# Nanobody replacements against peptide-methionine (R)-S-oxide reductase

Target, peptide-methionine (R)-S-oxide reductase: MSGKDQVMDQEAARRSEEEWRHCLLPQAYRVLREHGTERPGSSPLNGEKRAGTYHCAGCGAPLFDSVTKFESGTGWPSFFRPVEGAVATTTDRAHGMVRTEVHCASCHGHLGHVFPDGPPPTGMRFCMNGVALRFEPAPDQPAG

Starting nanobody, numbered sequentially along the chain: EVQLVESGGGLVQAGGSLRLSCVASGITINNNLLAWYRQPPGNERDWVATIYKQKTAYADSVKGRFTVSRDNAKNTLYLQMNSLEPEDTATYYCWDDATKIWGQGTLVTVSS

Computed backbone of the complex, before any changes:
Amino acid sequence: MSGKDQVMDQEAARRSEEEWRHCLLPQAYRVLREHGTERPGSSPLNGEKRAGTYHCAGCGAPLFDSVTKFESGTGWPSFFRPVEGAVATTTDRAHGMVRTEVHCASCHGHLGHVFPDGPPPTGMRFCMNGVALRFEPAPDQPAG
Amino acid sequence: EVQLVESGGGLVQAGGSLRLSCVASGITINNNLLAWYRQPPGNERDWVATIYKQKTAYADSVKGRFTVSRDNAKNTLYLQMNSLEPEDTATYYCWDDATKIWGQGTLVTVSS
Repeated sequence: MSGKDQVMDQEAARRSEEEWRHCLLPQAYRVLREHGTERPGSSPLNGEKRAGTYHCAGCGAPLFDSVTKFESGTGWPSFFRPVEGAVATTTDRAHGMVRTEVHCASCHGHLGHVFPDGPPPTGMRFCMNGVALRFEPAPDQPAG
Repeated sequence: EVQLVESGGGLVQAGGSLRLSCVASGITINNNLLAWYRQPPGNERDWVATIYKQKTAYADSVKGRFTVSRDNAKNTLYLQMNSLEPEDTATYYCWDDATKIWGQGTLVTVSS
């Protein structure tokens, strides 16, 4: 197993839904495991501007670097590019619309959707539920 | 306490028009994917129309006759139904994709 301070919790990929329900806050479980969407504007991560890394709240895998975060005006945390290989997509054709669903590649937790209306360099907007993410600030310089 | 409440159904003669409303409470519907479905008597629930941001989509059977829209200030989704046919008889439901919640439905009966 990975160490306690490692990039991700590799046991997370094998958890049952009962185990997920017990180890996640209810709001995070609803999003990651039940494909819910948090209310727009509800996440404190909408205003998060510090340098750091956004991890999967379920398994701890790094998903987005703060340098890719941007203000989209939508009320959800938005990124123009994930960490390479960190997310996977499914074509969601429900309700007569075609959308691209985004989930954690490691634990398969639902994160949100990606749209082709984002900023350079990618033109993409990864529109993520903040409860599905855990922010880890970059280490500070030692203070005098 | 998220609720969707449909209204505006009723009995109408073929060729007539109705406007259905779906009022949301407990959520703001801005930018959400919202949809109308209908369940004809004795049949499964069928997709009718969807609005997501500024994009709309319609089932082939209703294109050109039905229009979906929303009023963000009133937190309300609408379905304008024109040139109604007896085959449009159904209970109509609204759906919010973000919360996975259905409304209670409103019955539309189109008589020949």

All structures and outcomes are computed predictions, and none has been confirmed by experiment.

## N31D

The CDR1 replacement N31D leaves the modelled interaction essentially unchanged. It trades an amide for a carboxylate of similar size, but neither the mutant nor the starting design docks reliably, so their contacts cannot be compared. The starting design remains the incumbent.

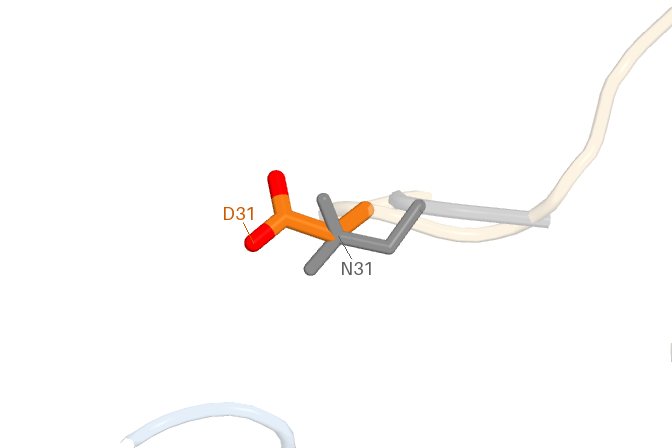
N31D is shown with the old side chain gray and the new one orange; target residues, blue in close-ups, are too distant to appear here. The close-ups each come from a single predicted structure, whose polar contacts are dashed; the text follows the consensus of the predictions, so the two can differ.

## G26N, I27V, L33I and A98P

With G26N, I27V and L33I in CDR1 and A98P in CDR3, the modelled interaction gets weaker. Losing a glycine and adding a proline may restrict the loops, but with no dependable placement on the target, contacts offer no explanation.

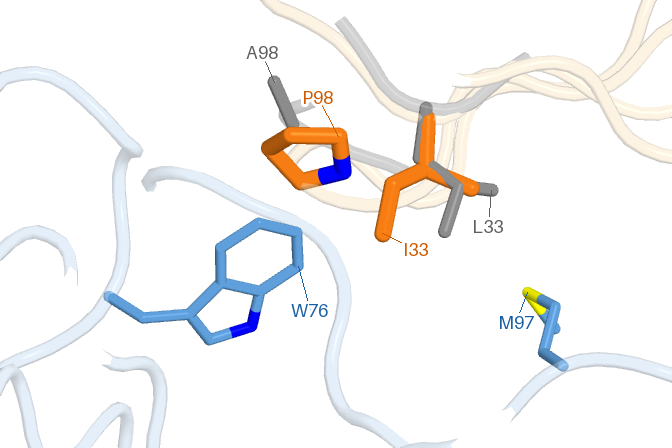
L33I and A98P appear with target W76 and M97, the old binder overlaid on the new pose.

## D97N

D97N in CDR3 weakens the modelled interaction. The replacement keeps the side chain's shape and removes its charge, which suggests that the carboxylate is useful, although the binding geometry stays unresolved.

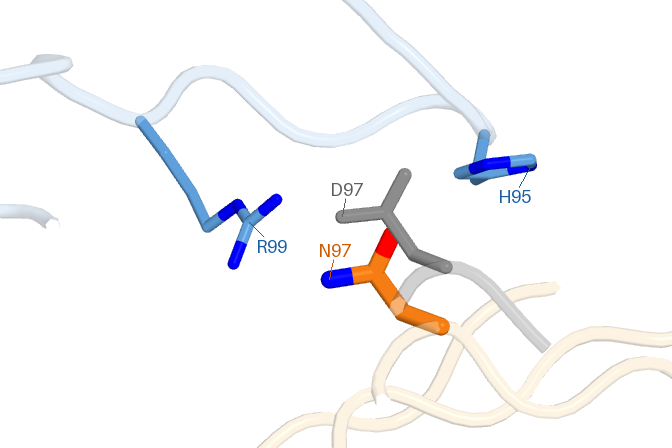
D97N is shown with target H95 and R99.

## W95Q and D97Y

The CDR3 pair W95Q and D97Y also gives a weaker modelled interaction than the starting design. The aspartate is again lost, but the mutant has no trustworthy pose, and the effects of the two replacements cannot be separated.

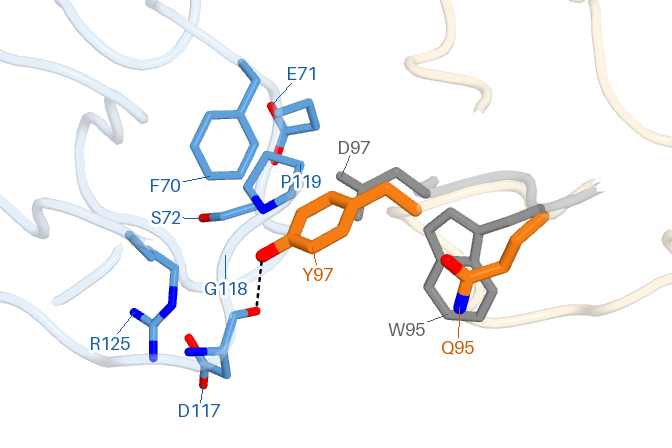
D97Y and W95Q appear with target F70, E71, S72, D117 and R125, the old binder overlaid on the new pose.

## W95L

W95L alone makes the modelled interaction stronger, and this mutant becomes the incumbent. The nanobody now adopts a defined pose in which its L95 only grazes target H95. Binder D97 hydrogen-bonds to that histidine and forms a salt bridge with target R99. Because the leucine makes so little contact, the gain plausibly comes from replacing a bulky indole with a smaller hydrophobic group that leaves room for the histidine.

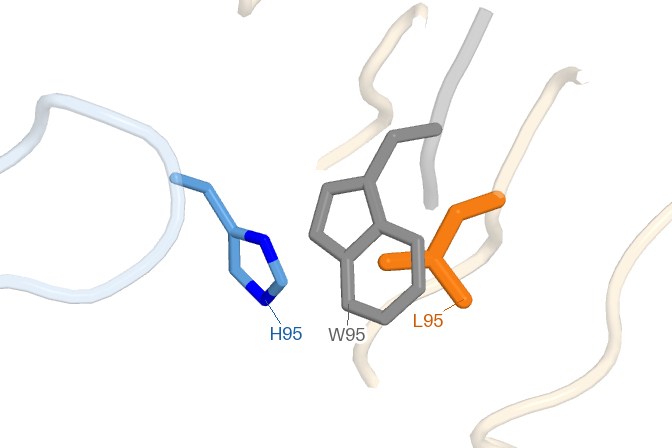
W95L is shown with target H95.

## Y52D, K55R, L95W and A98K

The modelled interaction becomes much weaker when Y52D and K55R in CDR2 accompany L95W and A98K in CDR3. In the incumbent, binder Y52 rests against target F115, binder K55 brushes target M97, and binder A98 shares a backbone hydrogen bond with target T37. The mutant has no reliable pose. The restored tryptophan is a likely contributor, since it undoes the previous gain, but it is not isolated here.

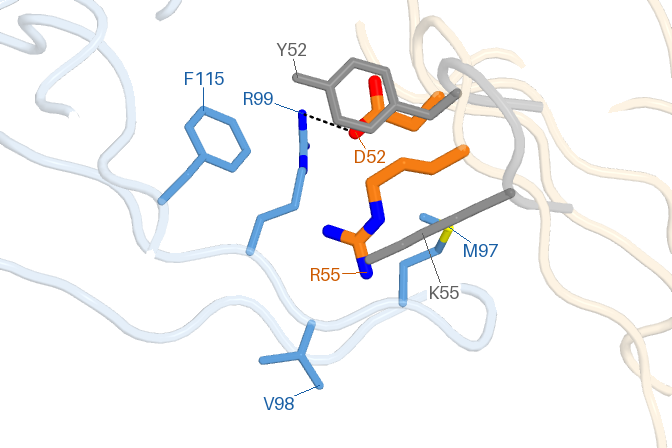
Y52D and K55R are shown with target M97, V98, R99 and F115.

## I27F, N31R and D97S

Combining I27F, N31R and D97S sharply weakens the modelled interaction, and the defined pose disappears. Binder I27 and N31 make only glancing contact in the incumbent, with target R39 and T74 respectively. Binder D97 is more deeply engaged, and serine cannot reproduce its salt bridge to target R99. That loss may matter, as may the larger CDR1 side chains.

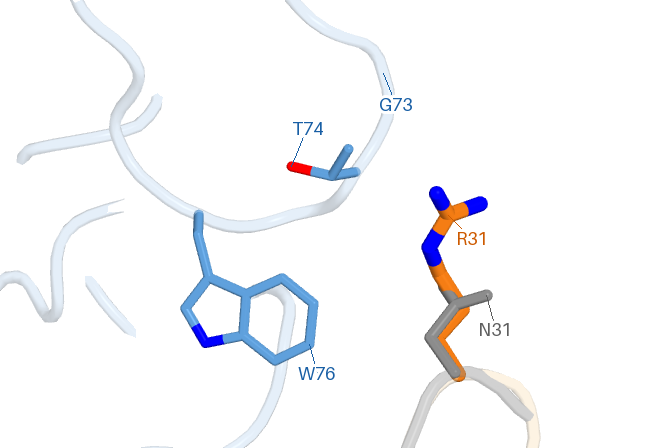
N31R appears with target G73, T74 and W76, the mutant overlaid on the incumbent's pose.

## N32Y and Y52D

N32Y with Y52D strengthens the modelled interaction, and both replacements pass into the incumbent. Binder N32 scarcely reaches target P40 and W76, whereas Y32 lies against both, and proline and tryptophan rings are good partners for an aromatic side chain. This packing may outweigh the losses elsewhere: binder position 52 exchanges its contact with target F115 for a marginal one with M97, and binder L33 no longer rests on that methionine.

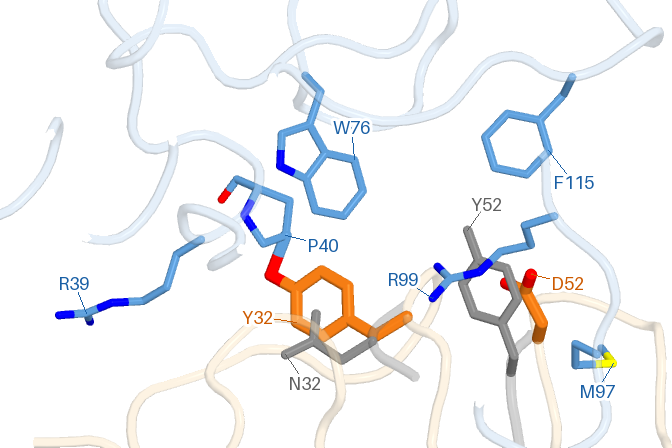
N32Y and Y52D are shown with target R39, P40, W76, M97, R99 and F115.

## K53N, A98Y and K100R

The mutant carrying K53N, A98Y and K100R has a much weaker modelled interaction. Binder K53 lies near the likewise positive target R125, so neutralizing it could in principle relieve repulsion. Instead, the mutant loses its settled placement, leaving no contacts to explain the result.

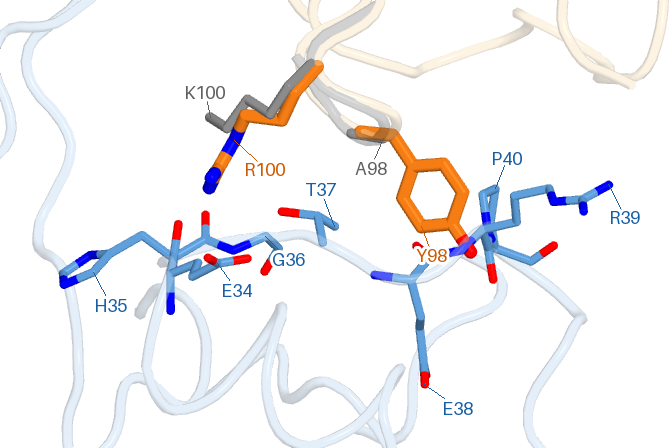
A98Y and K100R appear with target residues E34 through P40, the mutant overlaid on the incumbent's pose.

## A98Y and K100R

With only A98Y and K100R, the modelled interaction is still weaker than the incumbent's, though less severely, implying that K53N is costly alongside this pair. Binder R100 gains a hydrogen bond to the backbone of target H35. Binder Y98 stays against target T37 but lacks the alanine's backbone hydrogen bond, and binder I27 loses its packing with target R39. These losses may outweigh the new bond.

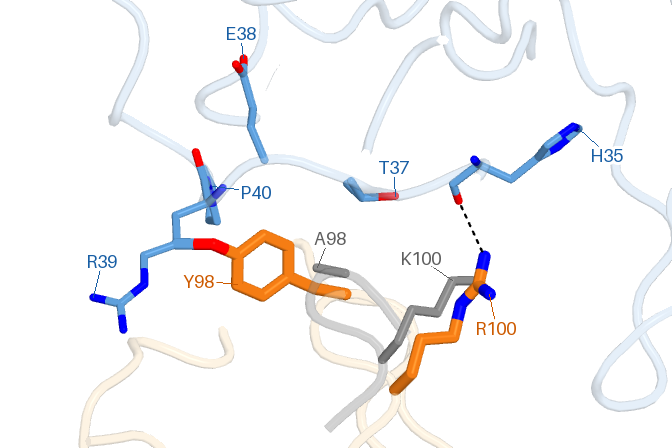
A98Y and K100R are shown with target H35, T37, E38, R39 and P40.

## D52R

Reversing a CDR2 charge with D52R makes the modelled interaction weaker. The arginine reaches target M97 and F115 and packs more extensively than the aspartate, but it also brings positive charge close to target R99 and R125. Repulsion probably costs more than the packing provides, and the incumbent keeps D52.

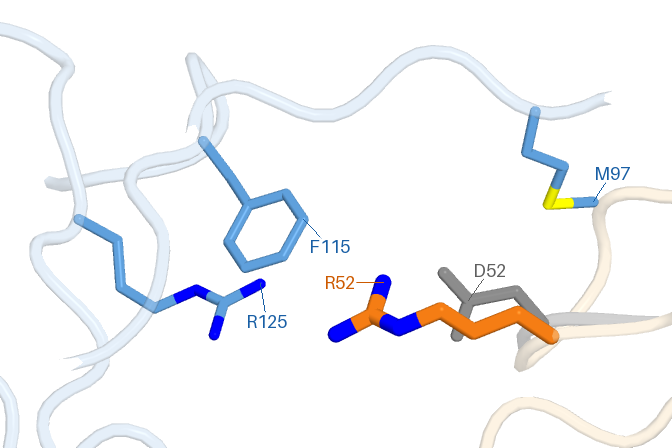
D52R is shown with target M97, F115 and R125.

## Q54K, T99N and K100R

The modelled interaction gets stronger with Q54K, T99N and K100R, and all three join the incumbent. Binder T99 only skims target R39, while N99 sits against target P40. Neither K54 nor R100 of the binder holds a steady contact.

The interface also shifts around them. Binder A57 meets target M97, binder A98 moves its packing from target T37 to W76, and binder I27 loses its packing with target R39. The benefit may come from this reseating, which cannot be assigned to one replacement.

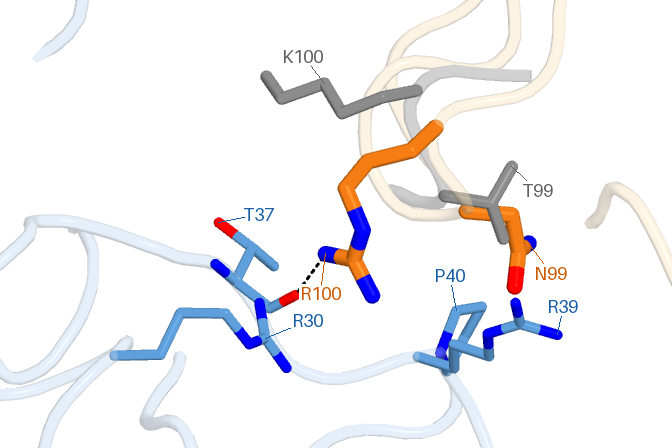
T99N and K100R appear with target R30, T37, R39 and P40, the old binder overlaid on the new pose.

## Y32L, T50F, D52E and K53L

Together, Y32L, T50F, D52E and K53L greatly weaken the modelled interaction and leave no dependable pose. All four positions touch the target in the incumbent. Binder Y32 covers target P40 and W76, binder T50 and D52 lie against target M97, and the threonine also hydrogen-bonds to the backbone of target H95. Binder K53 now forms a salt bridge with target D117. Disrupting any of these could contribute.

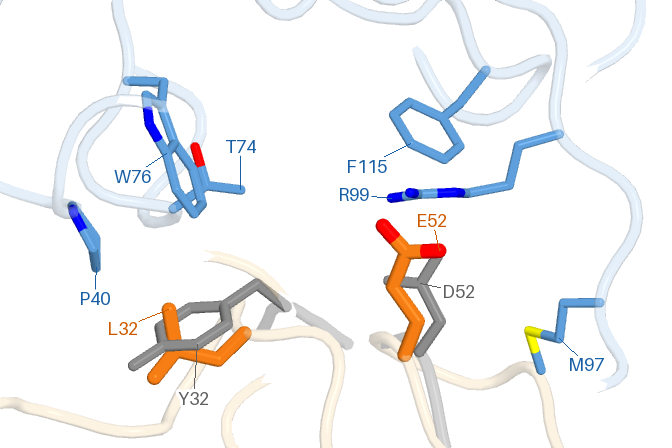
Y32L and D52E appear with target P40, T74, W76, M97, R99 and F115, the mutant overlaid on the incumbent's pose.

## K53N, K55L and A98Y

A much weaker modelled interaction follows from K53N, K55L and A98Y. Binder position 53 loses its salt bridge to target D117, and the asparagine hardly reaches target R125. Binder L55 keeps the lysine's contact with target M97, while binder Y98 touches target T37 as well as W76.

Binder N31 gains a hydrogen bond to the backbone of target T74, and binder D52 a salt bridge with target R99. Losing the link to target D117 may matter, but the contacts do not readily explain so large a decline.

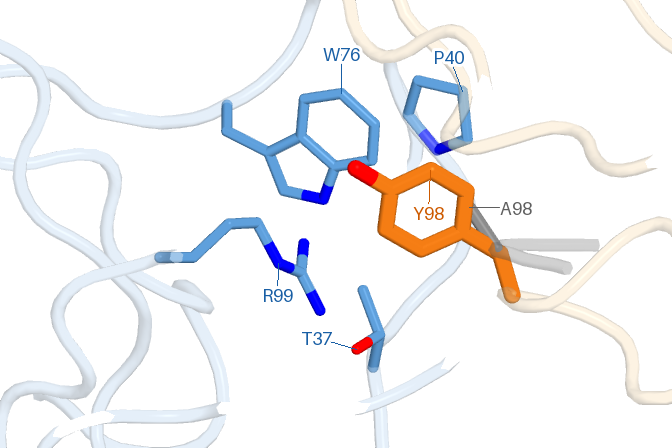
A98Y is shown with target T37, P40, W76 and R99.

## N30G, K53N, K55L and A98Y

When N30G accompanies K53N, K55L and A98Y, the modelled interaction becomes stronger than the incumbent's, and all four are kept. In place of the lysine's salt bridge, binder N53 hydrogen-bonds to target D117 and lies against both D117 and R125. Binder L55 spans target M97 and F115, and binder D52 also reaches that phenylalanine. Binder Y98 contacts target T37, P40 and W76 and hydrogen-bonds to target R99.

Only N30G distinguishes this mutant from the preceding one, so it accounts for the reversal in this background. Yet binder G30 merely grazes target G73, much as N30 grazes target G73 and T74. Glycine probably acts indirectly, allowing a CDR1 conformation that seats the other loops better. A new backbone hydrogen bond between binder N31 and target G73 supports this reading.

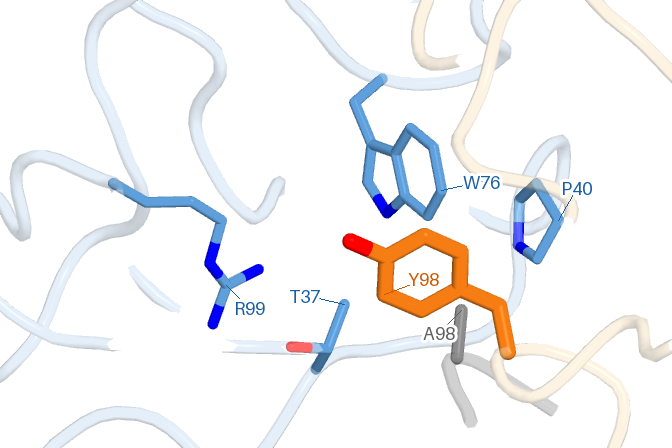
A98Y is shown in this mutant with target T37, P40, W76 and R99.

## The combined replacements

The best design carries N30G, N32Y, Y52D, K53N, Q54K, K55L, W95L, A98Y, T99N and K100R. Its modelled interaction is much stronger than that of the starting design, although the interface is predicted with only moderate confidence.

Its sequence is: EVQLVESGGGLVQAGGSLRLSCVASGITIGNYLLAWYRQPPGNERDWVATIDNKLTAYADSVKGRFTVSRDNAKNTLYLQMNSLEPEDTATYYCLDDYNRIWGQGTLVTVSS

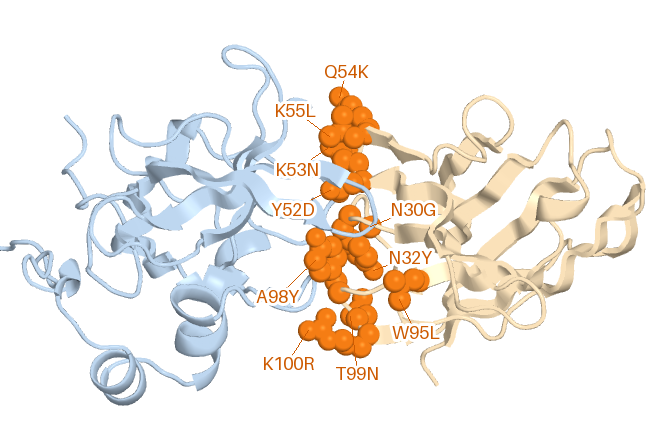
The whole complex shows the target in pale blue and the binder in pale orange, with side chains that differ from the start as orange spheres.

The predictions favor tyrosines at binder positions 32 and 98 against target P40 and W76, with binder N99 alongside. Around target H95 they favor leucine over tryptophan at binder position 95, an aspartate at 97, and hydrogen bonds from binder T50 and framework Y37 and W47. Target M97 is covered by binder T50, D52, L55 and A57, with D52 and L55 extending to target F115. A polar side chain at binder position 53 engages target D117, and binder N31 bonds to the backbone of target S72 and G73.

The predictions disfavor removing the binder's D97 carboxylate or placing arginine at position 52, near the target's own arginines. Binder N53, L55 and Y98 are favored only as a set with glycine at position 30, and every mutant that carries any of them without it has a weaker modelled interaction.